Biochemist: Which surface of the target, a 4Fe-4S ferredoxin from Thermoprotei, does this 77-residue minibinder cover?

The target is: MGVCPRRLTEFNVAGKEIREKRKLLVYGSCLAYEYPELLREYSEGRVDLAVCLEAEHFNVVALKLASMLARVDVEEVVVLTVDGSPHCVQLHHAVEEAKKVTGRSPRTRHLVIEEGKVVEVDEKAVKTARYLSRVQRLLDKSL

The starting binder is: HLRRLRDEDVMELADEMGDLVIDILENHPGDKRIRRRAVRRVERMVRLVDEQADELDPYLVIFFFDRAETVIEILRA

Co-folded model of the target and the binder:
Amino acid sequence: MGVCPRRLTEFNVAGKEIREKRKLLVYGSCLAYEYPELLREYSEGRVDLAVCLEAEHFNVVALKLASMLARVDVEEVVVLTVDGSPHCVQLHHAVEEAKKVTGRSPRTRHLVIEEGKVVEVDEKAVKTARYLSRVQRLLDKSL
Amino acid sequence: HLRRLRDEDVMELADEMGDLVIDILENHPGDKRIRRRAVRRVERMVRLVDEQADELDPYLVIFFFDRAETVIEILRA
Repeated sequence: MGVCPRRLTEFNVAGKEIREKRKLLVYGSCLAYEYPELLREYSEGRVDLAVCLEAEHFNVVALKLASMLARVDVEEVVVLTVDGSPHCVQLHHAVEEAKKVTGRSPRTRHLVIEEGKVVEVDEKAVKTARYLSRVQRLLDKSL
Repeated sequence: HLRRLRDEDVMELADEMGDLVIDILENHPGDKRIRRRAVRRVERMVRLVDEQADELDPYLVIFFFDRAETVIEILRA
């Protein structure tokens, strides 16, 4: 039996860890078994919190993200998901919505895994389609 | 006359908008007529969701409208 990843919705915002690290990794829970080595790499130095969007209401996820950004001076948020999932793209969007509603501006990196490789995408791609790496390439070309 | 929308229908409409943009950028990048037609299609989807917004997941509606705004911006560029 493996160790269960800690869930974003259960995380104690008042705790020391987030205040001290000031860096957050929010990731789709499937990565813990699909890409454990990549997850371990991006978790280093960060508070790493899993989200299962099929099991959790997205309003609750978005509210928790907003609460964290409002109560803690978070320096960086990394969002890591598998590319092409409609539910996982909502996680990327929820982080941007939390920034908008709180007025906070942590450094944000949107990362997707395409065929085992990490691809960084922009907020515009997040708001265009669920195939984030593909749409990012198309947006880059239309410049 | 449209049926009552469910959350999964809104997700499907959002996916349809994304697919539409991808198709146009890949296959019809300079065709202004196709882009204008696509904008009108997205605007119809917006009206459909807006008419039932109070009965849908509020975050999903926000997500959908944010995508629609972005897609329209891309298509009109």

Structural biologist: A mostly helical surface, including target residues Phe58, Asn59, Gln90 and His93 and the stretch from Lys124 to Leu139. The binder covers it with its first and third helices. All the structures and binding effects we discuss are computed, not measured at the bench.

Biochemist: What happens with leucine in place of Gly18, tryptophan in place of Glu26, serine in place of Asp57 and leucine in place of Ile62?

Structural biologist: Glu26 forms a salt bridge with target Arg134, and Asp57 hydrogen-bonds to target Asn59; the other two only graze the surface. The predicted loss is large, with no reliable placement of the binder. Removing both polar links may contribute.

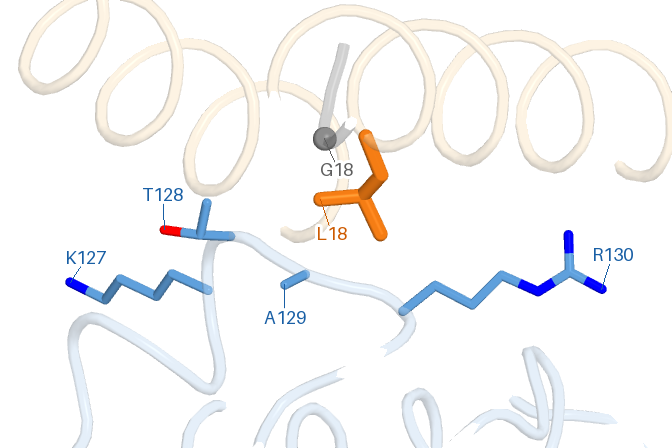
Leucine in place of Gly18 near target Thr128 and Ala129, with the old residue gray, the new orange and the target blue. In every panel, a dashed line is a polar contact in that particular model; some don't hold up in repeat predictions, and the text doesn't count them.

Biochemist: And isoleucine in place of both Met11 and Thr70?

Structural biologist: They rest against target Gln90 and Lys127, respectively. This mutant is predicted to bind far worse. Its pose is uncertain, and neither change can be singled out.

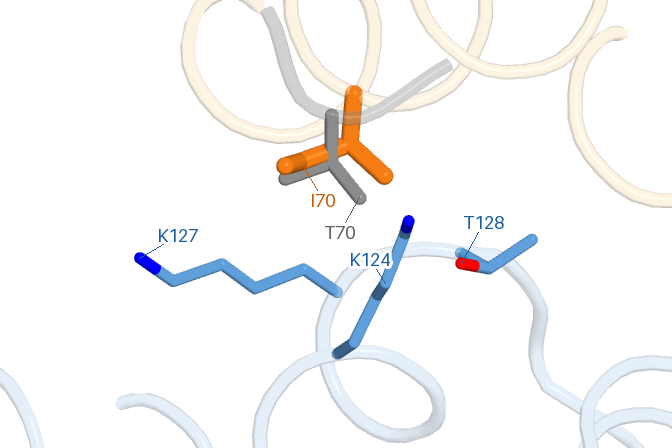
Isoleucine in place of Thr70, with target Lys124, Lys127 and Thr128.

Biochemist: What about phenylalanine in place of Met11 and histidine in place of Asp15?

Structural biologist: Met11 meets target Gln90, and Asp15 pairs with target Arg130. Predicted binding is about level, so the incumbent, our best design so far, stays. Phe11 touches target Pro86, His87 and Gln90, while His15 meets target Arg130 and hydrogen-bonds to the Pro86 backbone. Contacts lost by binder Tyr59 and Phe63 may offset these additions.

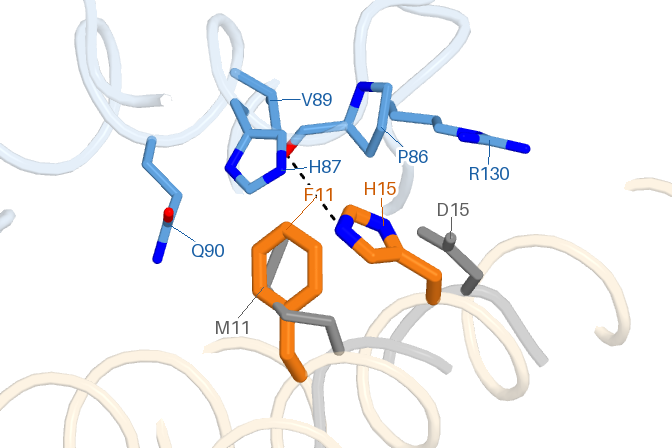
Phenylalanine in place of Met11 and histidine in place of Asp15, with target Pro86, Gln90 and Arg130.

Biochemist: Suppose phenylalanine in place of Met11 comes with asparagine in place of Asp15, glutamate in place of Asp23 and glutamine in place of Leu48?

Structural biologist: Only Met11 and Asp15 have steady target contacts, those just described. The mutant underperforms in silico and has no dependable pose. Polar glutamine might disturb the binder's own packing, but that is conjecture.

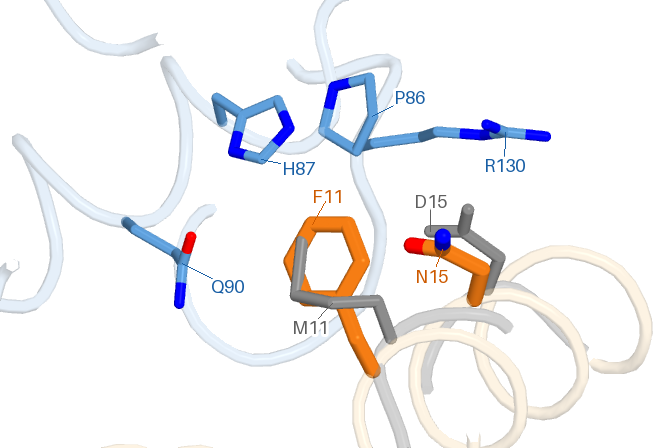
Phenylalanine in place of Met11 and asparagine in place of Asp15, with target Gln90 and Arg130.

Biochemist: And histidine in place of Asp15 alone?

Structural biologist: Giving up the salt bridge to target Arg130 leaves predicted affinity essentially unchanged. The ring lies against target Pro86 and Arg130, so packing apparently compensates for the charge pair. The incumbent remains.

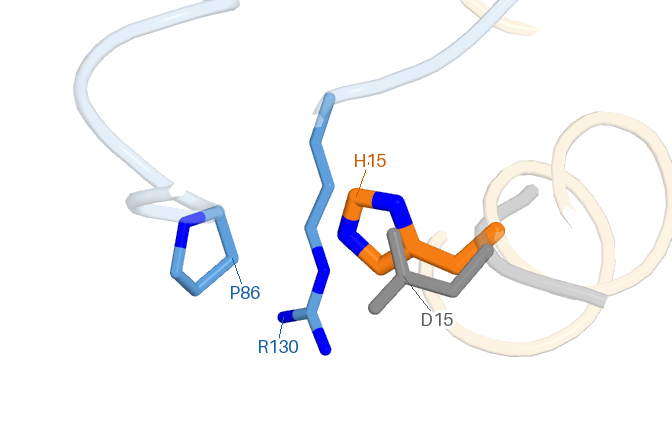
Histidine in place of Asp15, with target Pro86 and Arg130.

Biochemist: What does arginine in place of Asp50 do?

Structural biologist: Asp50, on the second helix, has no lasting target contact. The mutant outperforms the incumbent in silico and replaces it. Arginine makes no steady contact either, so the interface offers no explanation; reversing the charge might ease repulsion within this acidic binder.

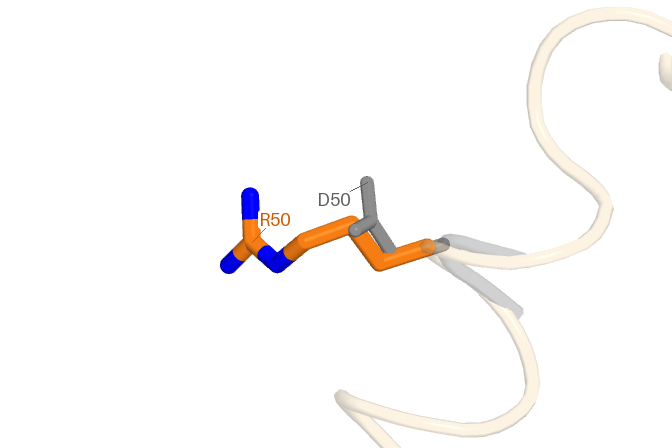
Arginine in place of Asp50, with no target residue near enough to show.

Biochemist: How about asparagine in place of Asp15, glutamate in place of Asp19, alanine in place of Glu51 and valine in place of Ile74?

Structural biologist: In this incumbent, both aspartates merely brush the target, Glu51 stays clear, and Ile74 contacts target Lys124, Thr128 and Leu139. The modelled interface deteriorates sharply. Val74 keeps only Leu139, and binder Tyr59 loses packing with target His93. Which change is responsible remains unclear.

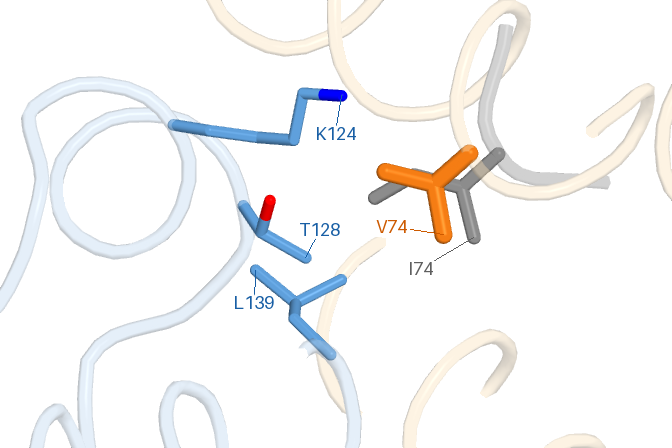
Valine in place of Ile74, with target Lys124, Thr128 and Leu139.

Biochemist: And glutamine in place of Asp57, with glutamate in place of Thr70?

Structural biologist: Asp57 hydrogen-bonds to target Asn59, and Thr70 leans on target Lys127. The pair is expected to reduce affinity. Glu70 gains a salt bridge to target Lys124, but Gln57 touches Asn59 without the hydrogen bond. Perhaps the new charge pair cannot repay that loss.

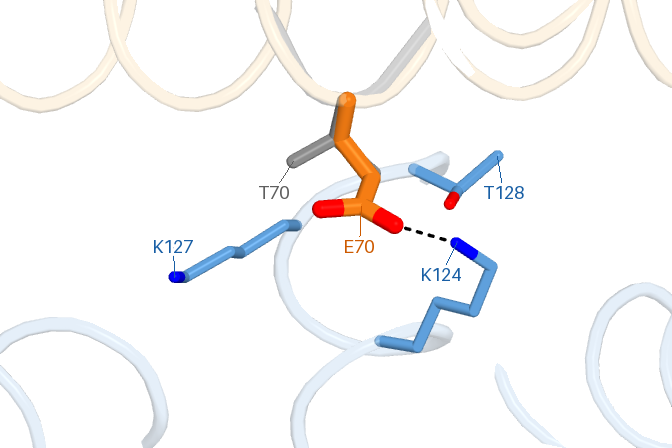
Glutamate in place of Thr70, with target Lys124, Lys127 and Thr128.

Biochemist: What follows from histidine in place of Asp15, alanine in place of Val46, glycine in place of Glu55 and glutamine in place of Val61?

Structural biologist: Asp15 skims target Pro86 and Arg130; the rest lack steady target contacts. There is a predicted gain, making this the incumbent. His15 now packs against both residues. Histidine alone was neutral earlier, so the other changes may contribute through the binder's own structure.

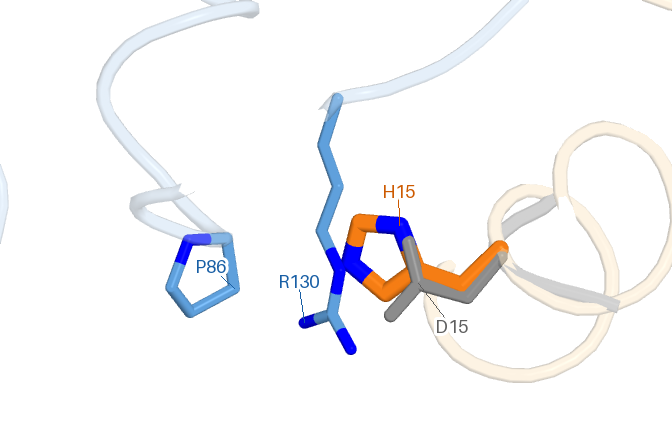
Histidine in place of Asp15, beside target Pro86 and Arg130.

Biochemist: What of phenylalanine in place of both Met11 and Tyr59, aspartate in place of His15 and glutamine in place of Phe63?

Structural biologist: Met11 and His15 have the partners already described. Tyr59 nestles among target Phe58, Asn59, Ala62, His93 and Ala94, hydrogen-bonding to His93 and the Gln90 and Ala94 backbones. Phe63 covers target Val89, Gln90 and His93. The mutant underperforms heavily in silico. Asp15 regains its salt bridge, but Phe59 makes none of those hydrogen bonds, and Gln63 loses Val89 while bonding to the Gln90 backbone. Since Phe11 and Asp15 were tolerated before, the missing hydroxyl at 59 and ring at 63 are the likelier causes.

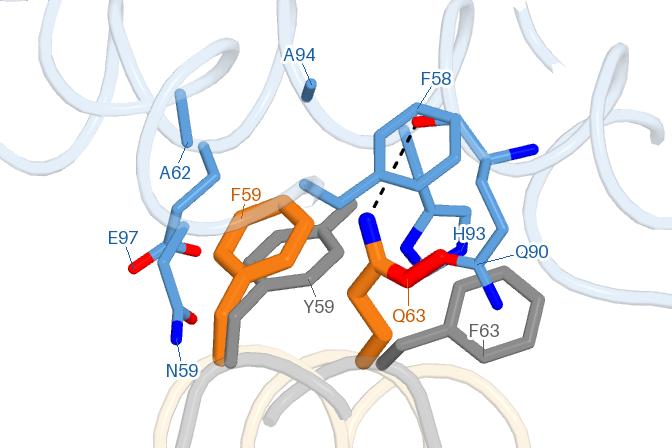
Phenylalanine in place of Tyr59 and glutamine in place of Phe63, with target Phe58, Gln90, His93 and Ala94.

Biochemist: And serine in place of Ile62, with tryptophan in place of Arg67?

Structural biologist: Ile62 hardly reaches the target, whereas Arg67 runs along target Lys127 to Ala129 and hydrogen-bonds to the Thr128 backbone. Binding is predicted to be much worse, with no trustworthy pose. Tryptophan probably cannot mimic arginine's flexible reach toward backbone carbonyls, though serine could also weaken the helix.

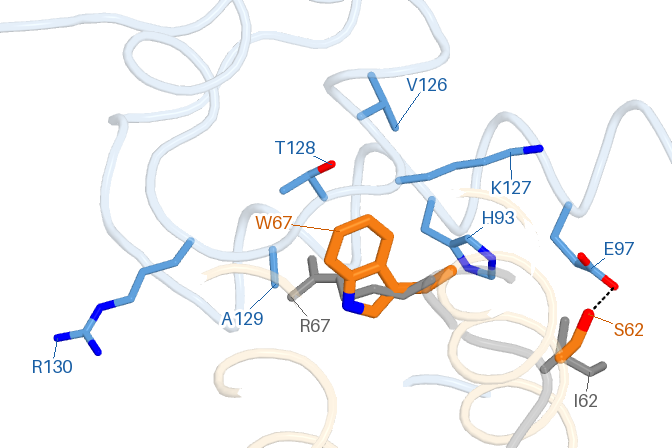
Tryptophan in place of Arg67 and serine in place of Ile62, with target His93, Glu97 and Thr128.

Biochemist: What about arginine in place of Pro29?

Structural biologist: This loop proline has no regular target partner. The change is neutral in silico and is not kept. Arg29 hydrogen-bonds to the backbone of target Leu138, but such a peripheral bond may be worth little in competition with water.

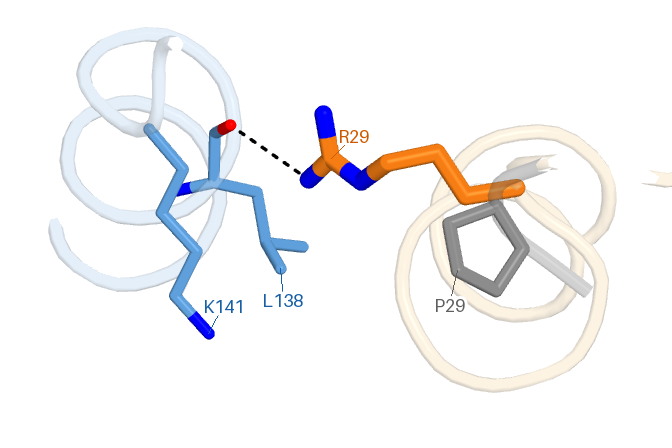
Arginine in place of Pro29, with target Leu138 and Lys141.

Biochemist: Suppose we have asparagine in place of Met11, glutamate in place of both Asp66 and Arg67, and glutamine in place of Thr70?

Structural biologist: Asp66 hydrogen-bonds to target His93, close to target Glu97; the others contact target Gln90 and Lys127 to Ala129. A large loss is predicted, and the binder's position is unresolved. Glutamate at 67 cannot donate arginine's hydrogen bond, which is one plausible cause.

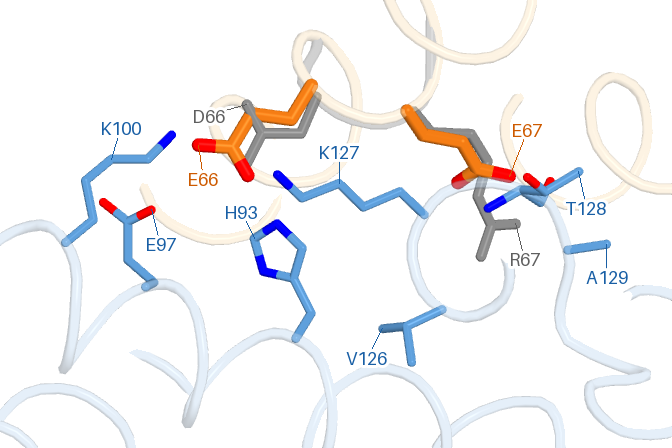
Glutamate in place of Asp66 and Arg67, overlaid on the incumbent's pose, with target His93, Glu97 and Thr128.

Biochemist: And aspartate in place of Thr70?

Structural biologist: Thr70 sits against target Lys127. This change alone is expected to reduce affinity greatly, and no convincing pose emerges. Nearby lysines evidently do not guarantee that an acid fits; short, charged aspartate may pack poorly or destabilize the helix.

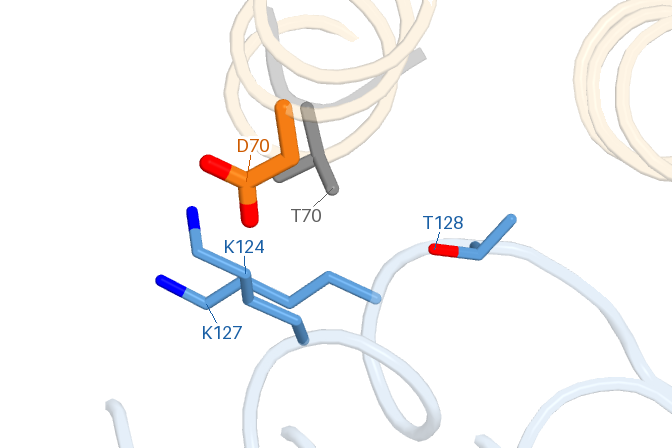
Aspartate in place of Thr70, with target Lys124, Lys127 and Thr128.

Biochemist: How do alanine in place of Met17 and valine in place of Ile74 fare?

Structural biologist: Met17 has no persistent target contact; Ile74 touches target Lys124, Thr128 and Leu139. The modelled interface improves, giving a new incumbent. Val74 retains only Leu139, but binder Arg67 adds hydrogen bonds to the backbones of target Val126 and Lys127. Smaller side chains may let the helix settle differently, though neither change is isolated. Valine's earlier appearance in a weaker mutant suggests that context matters.

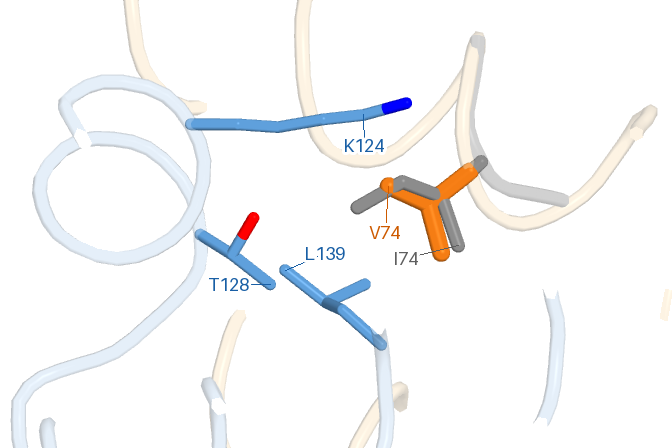
Valine in place of Ile74, beside target Lys124, Thr128 and Leu139.

Biochemist: What about glutamine in place of His15, glycine in place of Tyr59, threonine in place of Phe63 and tyrosine in place of Asp66?

Structural biologist: His15 contacts target Pro86 and Arg130, while the other three gather around target His93. The mutant is predicted to bind far worse and cannot be placed with confidence. Stripping the rings from 59 and 63 probably removes central packing.

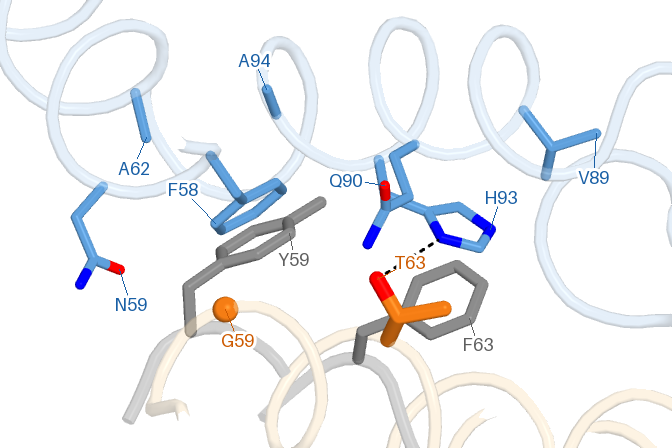
Glycine in place of Tyr59 and threonine in place of Phe63, with target Phe58, Val89, Gln90 and His93.

Biochemist: Which design is best overall?

Structural biologist: The incumbent carrying His15, Ala17, Ala46, Arg50, Gly55, Gln61 and Val74. It is predicted to bind far better than the start, with a confidently modelled interface.

Its sequence is: HLRRLRDEDVMELAHEAGDLVIDILENHPGDKRIRRRAVRRVERMARLVREQADGLDPYLQIFFFDRAETVIEVLRA

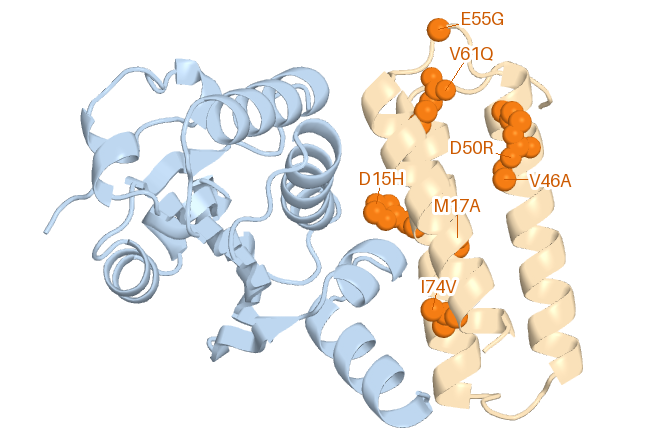
The whole final complex, with the target pale blue, the binder pale orange and side chains differing from the start as orange spheres.

Biochemist: So what does this target want from a binder?

Structural biologist: The predictions favor a third helix offering tyrosine at 59 for packing and hydrogen bonds, an aromatic ring at 63 and aspartate at 66, all around target His93. They also favor arginine at 67 to bond with the target backbone from Val126 to Thr128, and threonine at 70 against target Lys127.

Around that core, the best model keeps Asp57 bonded to target Asn59, Glu26 paired with target Arg134, and hydrophobic Ile22 against target Tyr131 and Leu138. Binder position 15 accepts histidine or aspartate, and changes outside the interface, such as arginine at 50, can help.

The predictions argue against aspartate at 70 and, less certainly because those changes came in groups, against removing the hydroxyl at 59, the ring at 63, the aspartate at 57 or the arginine at 67.